Interface changes in a minibinder against a DUF3168 domain-containing protein

The target was a DUF3168 domain-containing protein from Xanthomonadaceae: MGGAPMNSPRATLLSSVEAVLTQITTAAGYLTDVGRTFTREPAPVLGETTDACITVIWTRQERATIAALTHTHRLTTFQVIAKVPVSFSDAQARLDAITTDIETAMNAKQAQFPVGFHCPQYQTAEPLIPPQHTVGWIGVCLTYISHIPIHHPAPSSTEHQP

The starting design was a 72-residue minibinder: SPEAERSLETLRQYAEEARKRGEDPEAVSFLRDYLDKAPDETILKMGEFYEKNKNDPKFSPATLLEFSEKIQ

The two are predicted to dock like this:
């Protein structure tokens, strides 16, 4: 029985994306193990022993573009961000493999998103350029959108307050 | 439940026909995704609504989505 307070729909969306991204491992048939490096930190720092990092953040909510849903849903934009150190001689190839794995995972796991949450729709993939040339990473930013509820549907049987 | 499975098949066929017509692509994409995940009780209610309204010339994927939001 789940007794924790409900997360917001935005938090639920990001947790669902996390569940997809953390499955990205070579043992599962992907090109990379980037899923093992997942973090919720918005500006993760690559350490000396870290060969990649990946995170997710929502960046915008706006009026639903599906007319039937304007009172119940918002169009939510989120970004999956991955970084690799520039010190690797094959850093661009590593980043491309990570990008490929994100695209594969997000397409393959559409049913993992909760009822009433539209499976994320791919928008763009763009290079992420560090703000200063002395920063030692290169990255990619993949942008997705999803219509998600304004409010969680009530759980069928429970408000878990003692 | 056999009743819910029959309703789901009917609703999926309707959504596929709408997809092929190019009718309201965002709404149809949402509807198809919703049908794959909705519980049997919701599917049964949507199927009943569809059968009552399918011959209304104003019936559309948006009409079905509006109904599904009302019954949540």
């Amino acid at each position: 029985m789940g007794g924790a307070p409900m997360n917001s729909p935005r938090a639920t969306l990001l947790s669902s994306v996390e569940a997809v991204l953390t499955q990205i491992t070579t043992a599962a048939g992907y090109l990379t193990d980037v899923g093992r490096t997942f973090t919720r930190e918005p500006a993760p720092v690559l350490g000396e022993t870290t060969d990649a990092c990946i995170t997710v953040i929502w960046t915008r909510q706006e009026r639903a573009t599906i007319a039937a849903l304007t009172h119940t849903h918002r169009l939510t934009t989120f970004q999956v961000i991955a970084k690799v150190p520039v010190s690797f001689s094959d850093a661009q190839a590593r980043l491309d493999a990570i990008t490929t794995d994100i695209e594969t995972a997000m397409n393959a796991k559409q049913a993992q998103f909760p009822v009433g949450f539209h499976c994320p729709q791919y928008q763009t993939a763009e290079p992420l350029i560090p703000p200063q040339h002395t920063v030692g990473w290169i990255g990619v930013c993949l942008t997705y959108i999803s219509h998600i509820p304004i409010h969680h549907p009530a759980p069928s049987s429970t408000e878990h307050q003692p | 439940s056999p009743e819910a499975e029959r309703s789901l098949e009917t609703l999926r066929q309707y959504a596929e026909e709408a997809r092929k017509r190019g009718e309201d692509p965002e709404a149809v994409s949402f509807l198809r995704d919703y049908l794959d995940k909705a519980p049997d009780e919701t599917i049964l209610k949507m199927g009943e609504f569809y059968e009552k309204n399918k011959n209304d010339p104003k019936f559309s994927p948006a009409t079905l989505l509006e109904f599904s939001e009302k019954i949540q």

All structures and binding outcomes here were predicted by modelling, not measured.

The first design changed binder Lys37 to Gly in helix 2, and predicted binding was greatly reduced. The lysine had hydrogen-bonded to the backbone of target Phe113, Pro114 and Phe117 and rested against Pro114 and Val115. With glycine, the binder could not be placed reliably, probably because nothing reached that loop's backbone and the helix was more flexible. The starting design remained the current lead.

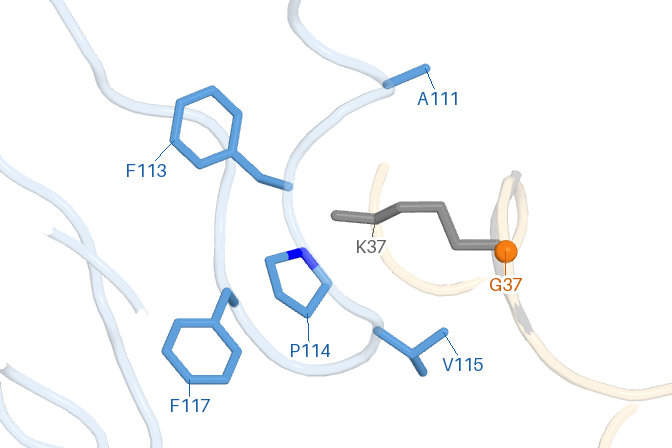
Binder Lys37 to Gly overlaid on the earlier pose near target Phe113, Pro114 and Phe117, with the old side chain gray, the new one orange and target residues blue. Each close-up shows one of several predicted models, with close polar atoms joined by dashes; the description keeps to bonds found in a majority of the models.

The next design combined binder Asp33 to Val, Ala38 to Ser, Glu66 to Ile and Glu69 to His. Predicted affinity decreased sharply. In helix 2, Asp33 had contacted target His118 and bonded to the backbone of Cys119, while loop residue Ala38 grazed target Val115. In helix 4, Glu66 had met target Ala68, and Glu69 target Leu69 and Thr72. No dependable complex emerged, and no single change could be blamed.

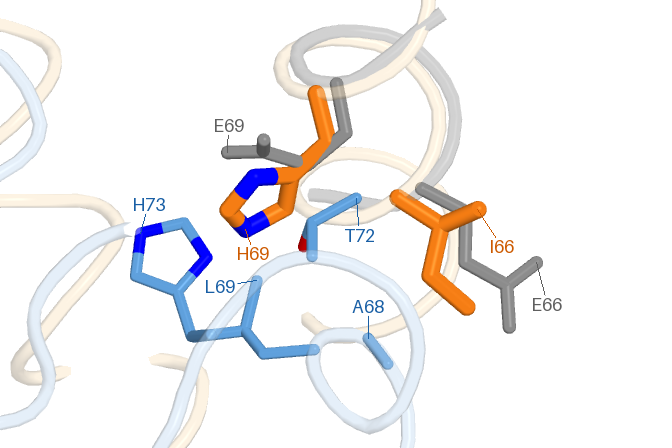
Binder Glu69 to His and Glu66 to Ile overlaid near target Ala68, Leu69 and Thr72.

Changing binder Ala27 to Gly in helix 2 was computed to be highly unfavorable. The alanine had only brushed target Ile66, yet the binding arrangement became uncertain without it. So light a contact explained little, though glycine may have destabilized the helix.

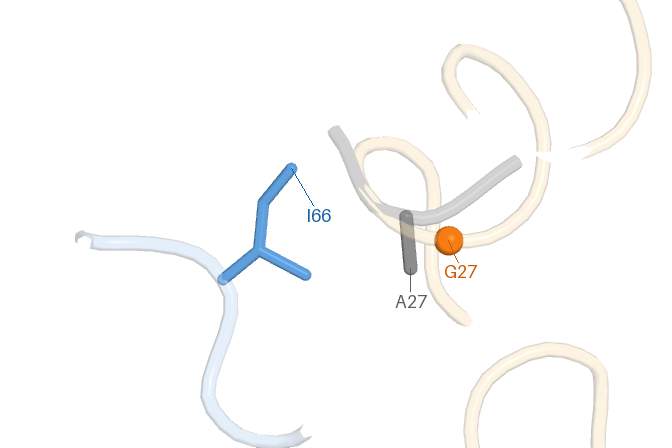
Binder Ala27 to Gly overlaid beside target Ile66.

Binder Asp33 to Tyr, in helix 2, was expected to reduce affinity substantially. Aspartate had fitted against target His118 and Cys119 and hydrogen-bonded to the latter's backbone. The variant had no well-defined placement, suggesting that a bulky ring could not stand in for a compact hydrogen-bond acceptor.

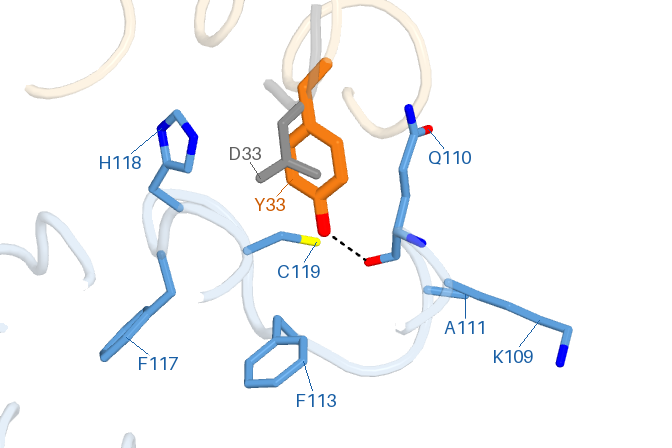
Binder Asp33 to Tyr with target Phe117, His118 and Cys119.

With binder Glu26 to Arg in helix 2, predicted affinity fell steeply. Glutamate had hydrogen-bonded to target Thr65 and lain against Ile66, whereas arginine gave no trustworthy complex. A longer, positive side chain probably could not replace the carboxylate as a partner for the threonine hydroxyl.

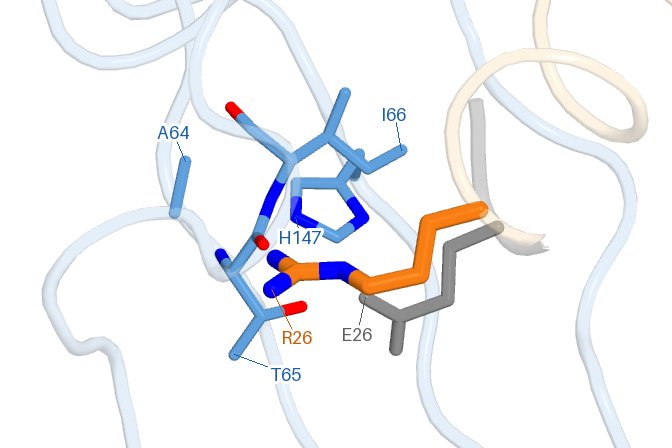
Binder Glu26 to Arg overlaid near target Thr65, Ile66 and His147.

Binder Ala62 to Asn, in helix 4, improved predicted binding. Alanine had scarcely reached target Ala68, but asparagine sat against it and hydrogen-bonded to its backbone. The amide seemed well suited to a target residue whose only polar groups are in the main chain. Although binder Lys37 lost its close fit with target Pro114, this design became the current lead.

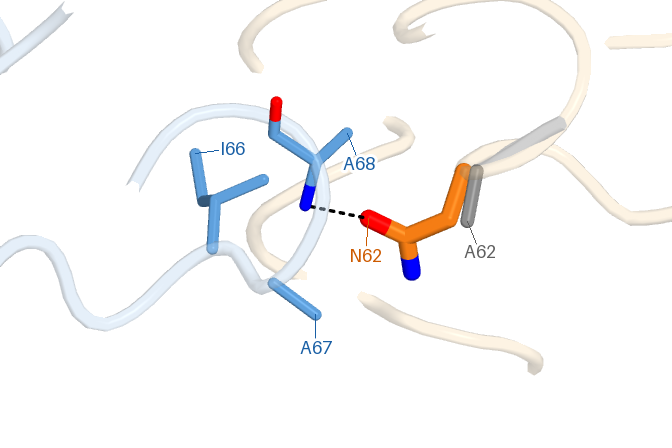
Binder Ala62 to Asn with target Ile66, Ala67 and Ala68.

Changing binder Lys37 to Asn in helix 2 strongly reduced predicted binding. Asparagine kept the backbone hydrogen bond to target Phe113 and the contact with Val115, but lost the bond to Phe117. The shorter, neutral side chain apparently could not bridge the loop as the lysine amine had.

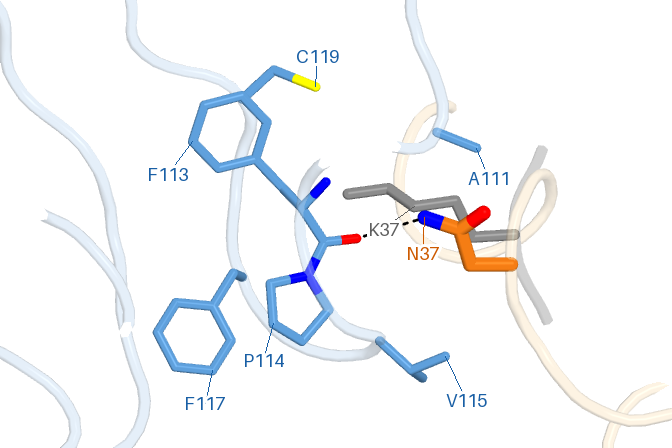
Binder Lys37 to Asn with target Phe113, Val115 and Phe117.

Binder Glu69 to Asp, in helix 4, left predicted binding essentially unchanged. The shorter acid still hydrogen-bonded to target Thr72 but no longer reached target Leu69, while binder Lys37 regained contact with target Pro114. These differences were perhaps minor or offsetting. The current lead kept Glu69.

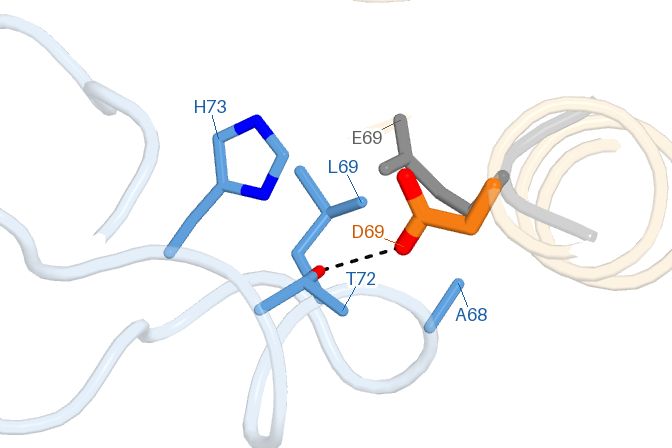
Binder Glu69 to Asp with target Leu69 and Thr72.

Binder Phe30 to Tyr, in helix 2, was expected to enhance affinity. Phenylalanine had nestled among target Ile66, Leu69, His73, Gly116, His118 and His147. Tyrosine gave up Gly116 and His147 but added a hydrogen bond to His73, and binder Lys37 again met target Pro114. A ring with a polar tip plausibly suited this mix of aliphatic residues and histidines. The design, carrying Tyr30 and Asn62, became the current lead.

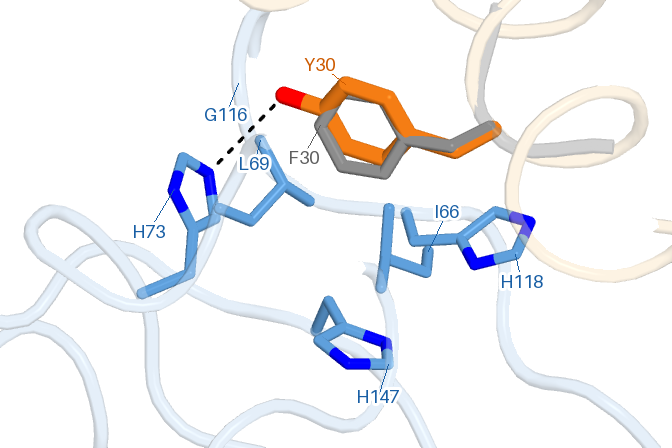
Binder Phe30 to Tyr with target Ile66, Leu69, His73 and His118.

Together, binder Glu26 to Val, Tyr30 to Leu, Tyr34 to His and Asn62 to Val were computed to be very unfavorable. The aliphatic replacements removed the groups that had hydrogen-bonded to target Thr65, His73 and the Ala68 backbone, while histidine altered the helix 2 ring lying against target Val115. No reliable complex was found. The lost bonds were a likely cause, but their effects could not be separated.

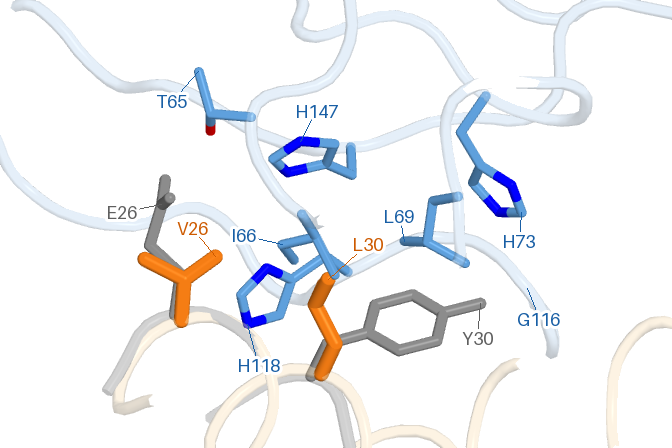
Binder Tyr30 to Leu and Glu26 to Val overlaid near target Thr65, Ile66 and His73.

Another design joined binder Glu26 to Arg, Lys37 to Arg, Ala38 to Ser and Glu66 to Met, and predicted affinity decreased greatly. The original residues had engaged, respectively, target Thr65, the Phe113 to Phe117 loop, Val115 (faintly) and Ala68. The variant's position on the target was unresolved. Arg26 had been very unfavorable alone and may have sufficed here.

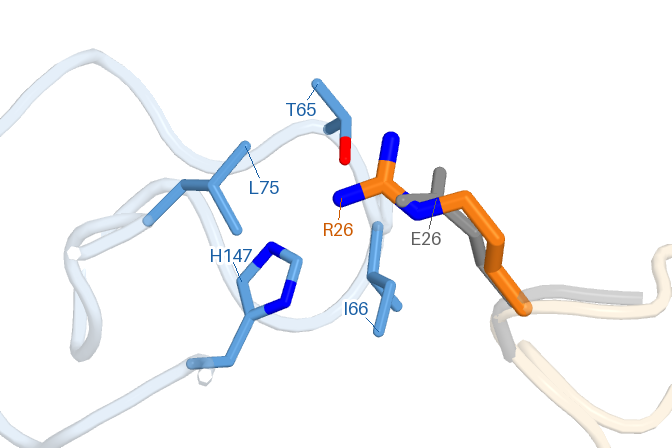
Binder Glu26 to Arg overlaid near target Thr65, Ile66, Leu75 and His147.

Binder Glu69 to Arg, in helix 4, reduced predicted binding severely. Glutamate had leaned on target Leu69 and hydrogen-bonded to Thr72, and arginine yielded no convincing arrangement. Since aspartate had been tolerated, the added bulk or positive charge was the likely difficulty.

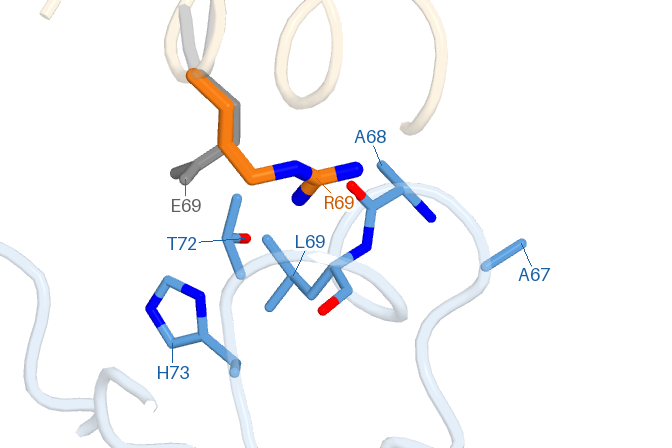
Binder Glu69 to Arg overlaid near target Leu69, Thr72 and His73.

The next design combined binder Lys20 to Glu, Asp36 to Gln, Leu65 to Ile and Glu69 to Thr. Predicted affinity increased. In helix 4, Ile65 settled against target Ala68 and Leu69, where leucine had only skimmed target Ile66 and Ala68. Binder Thr69 kept light contacts but no hydrogen bond to target Thr72. In helix 2, Gln36 newly grazed target Gln110 and Ala111, while position 20 in helix 1 made no lasting contact either way.

Elsewhere, binder Lys37 gained contacts with target Ala111 and Phe113, and binder Glu66 parted from target Ala68. A closer hydrophobic fit at Ile65 may have helped, but no change was tested alone. All four were carried into the current lead.

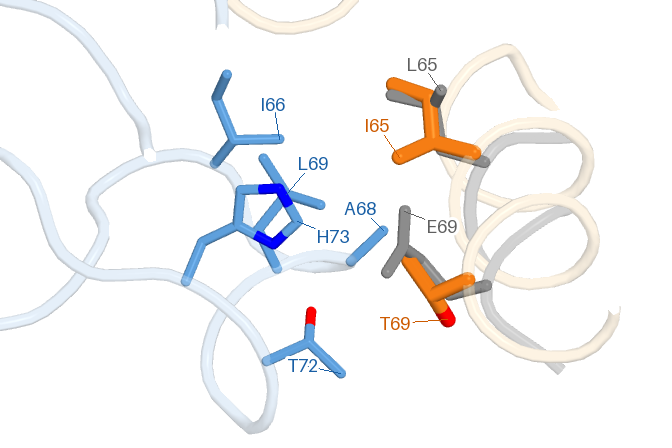
Binder Glu69 to Thr and Leu65 to Ile with target Ala68, Leu69 and Thr72.

Binder Glu26 to Gln, Tyr30 to Val, Asn62 to Tyr and Gln72 to Lys were jointly expected to reduce affinity by a wide margin. The first three positions had hydrogen-bonded to target Thr65, His73 and Ala68, while the terminal Gln72 hardly met target Pro153. The complex could not be modelled with confidence. Losing the ring at position 30 was one plausible cause among several.

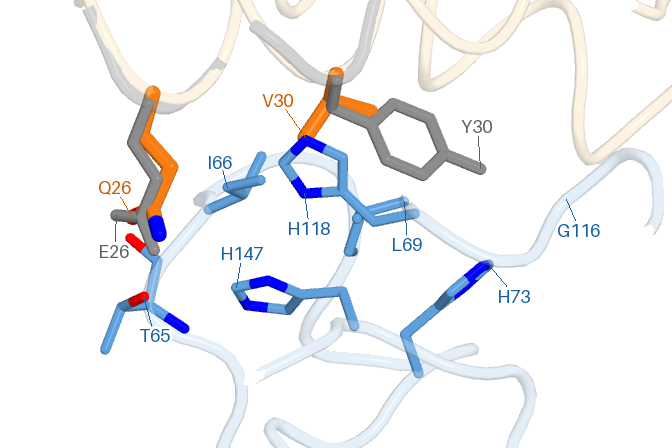
Binder Glu26 to Gln and Tyr30 to Val overlaid near target Thr65, Ile66 and His73.

With binder Ala27 to Met, Tyr30 to Phe, Lys37 to Arg and Thr69 to Ser, predicted binding was much reduced. Ala27 and Thr69 had made only glancing contacts, whereas Tyr30 had bonded to target His73 and Lys37 to the target's loop backbone. No clear binding arrangement remained. Phenylalanine had supported a complex earlier, so suspicion fell more on the other changes, though none was isolated.

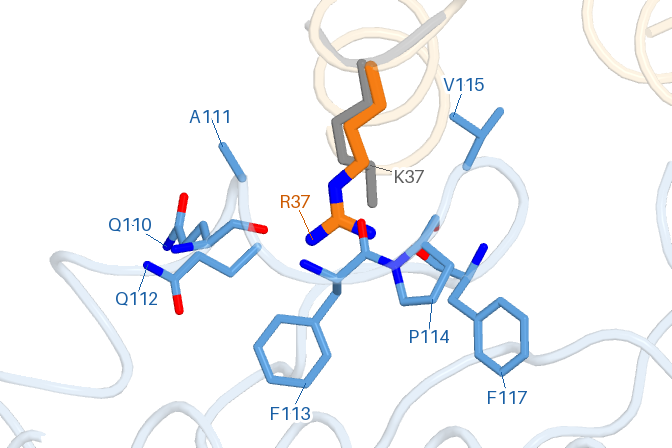
Binder Lys37 to Arg overlaid near target Phe113, Pro114, Val115 and Phe117.

Binder Tyr30 to Gln, in helix 2, was computed to be strongly unfavorable. Tyrosine had pressed against target Ile66, Leu69 and His118 while bonding to His73, and its replacement left the binder without a credible placement. Glutamine can form hydrogen bonds but presumably lacked the broad nonpolar surface needed here.

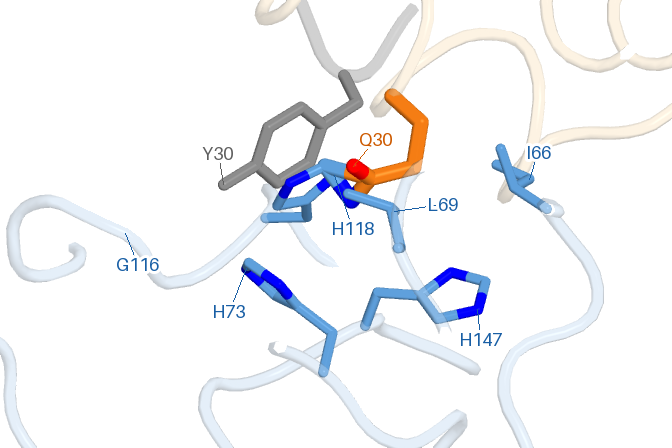
Binder Tyr30 to Gln with target Ile66, Leu69, His73 and His118.

Changing binder Ala38 to Leu, in the loop after helix 2, decreased predicted affinity. Like alanine, leucine only grazed target Val115. Binder Glu66 regained target Ala68, but binder Glu26 fitted less closely against target Thr65, and binder Lys37 lost its hydrogen bond to target Pro114. The extra bulk appeared to disturb the interface without adding a useful contact of its own.

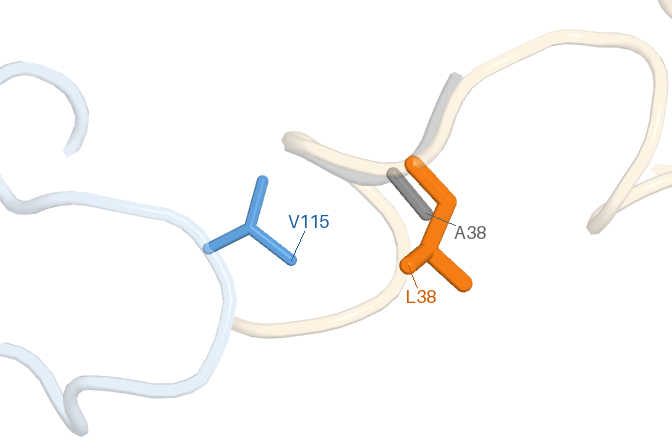
Binder Ala38 to Leu beside target Val115.

Binder Tyr30 to Leu, now alone, greatly reduced predicted binding. Leucine kept target Ile66 and His118 and reached Gln121, but lost Leu69 and the His73 hydrogen bond. The binder shifted, bringing its Lys37 to target Asn107, Gln110 and Cys119. Binder Glu26 lost its snug fit with target Thr65 and Ile66, and binder Ser29 its bond to target His118. The aromatic ring had probably helped hold helix 2 in register.

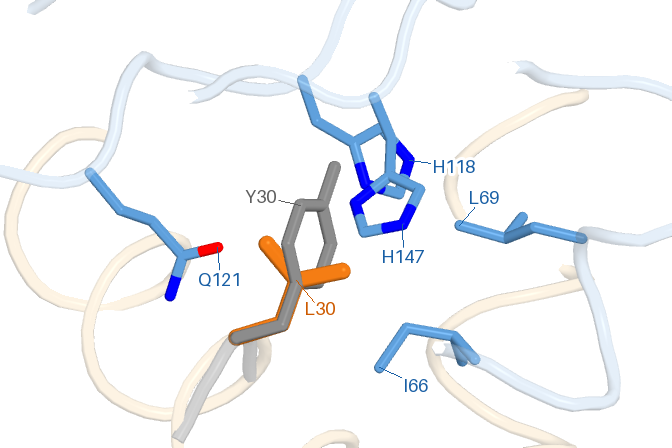
Binder Tyr30 to Leu near target Ile66, His118 and Gln121, with the old binder overlaid on the new pose.

With binder Ala27 to Leu in helix 2, predicted affinity dropped sharply. Both residues made only marginal contact with target Ile66. Neighboring binder Glu26 gained a hydrogen bond to target His147 and sat less closely against Thr65. These small differences did not explain the size of the drop.

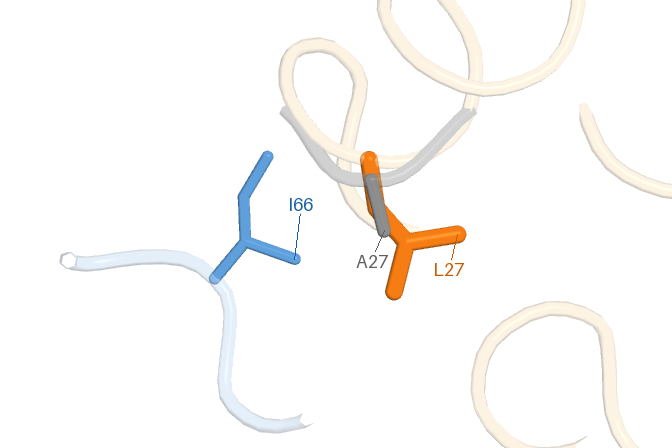
Binder Ala27 to Leu beside target Ile66.

The best design overall carried Lys20 to Glu, Phe30 to Tyr, Asp36 to Gln, Ala62 to Asn, Leu65 to Ile and Glu69 to Thr. Its predicted binding was greatly improved over the start, and its interface was modelled with confidence.

Its sequence was: SPEAERSLETLRQYAEEARERGEDPEAVSYLRDYLQKAPDETILKMGEFYEKNKNDPKFSPNTLIEFSTKIQ

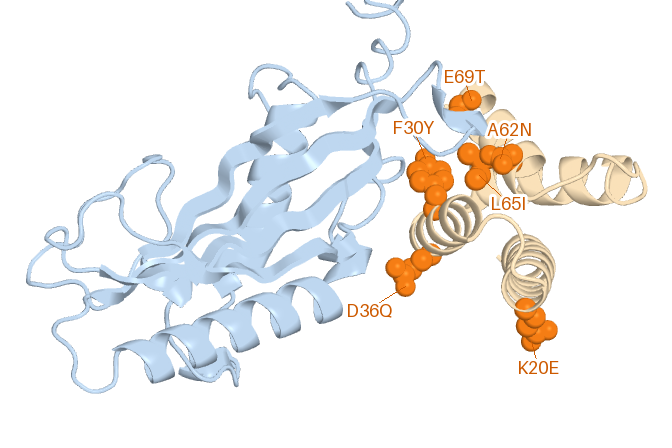
The whole final complex, with the target pale blue, the binder pale orange and side chains that differ from the start as orange spheres.

The predictions favored an interface carried mainly by binder helix 2. Position 30 called for an aromatic ring against target Ile66, Leu69 and His118, preferably tyrosine, which also bonded to His73. Position 37 favored lysine, long enough to bridge the backbone of target Phe113, Pro114 and Phe117. Binder Glu26 and Asp33 supplied acidic partners for target Thr65 and the Cys119 backbone. Binder Ser29 bonded to target His118 and binder Tyr34 covered target Val115 and Gly116, though neither was changed alone. On helix 4, the predictions favored Asn62 for the target Ala68 backbone and, within a group of changes, a hydrophobic Ile65 against target Ala68 and Leu69.

The predictions disfavored leucine or glutamine at binder position 30, shorter side chains at 37, tyrosine at 33, and arginine at 26 or 69, although position 69 tolerated aspartate and, alongside other changes, threonine. Even lightly contacting positions had preferences, with alanine favored over glycine or leucine at 27 and over leucine at 38.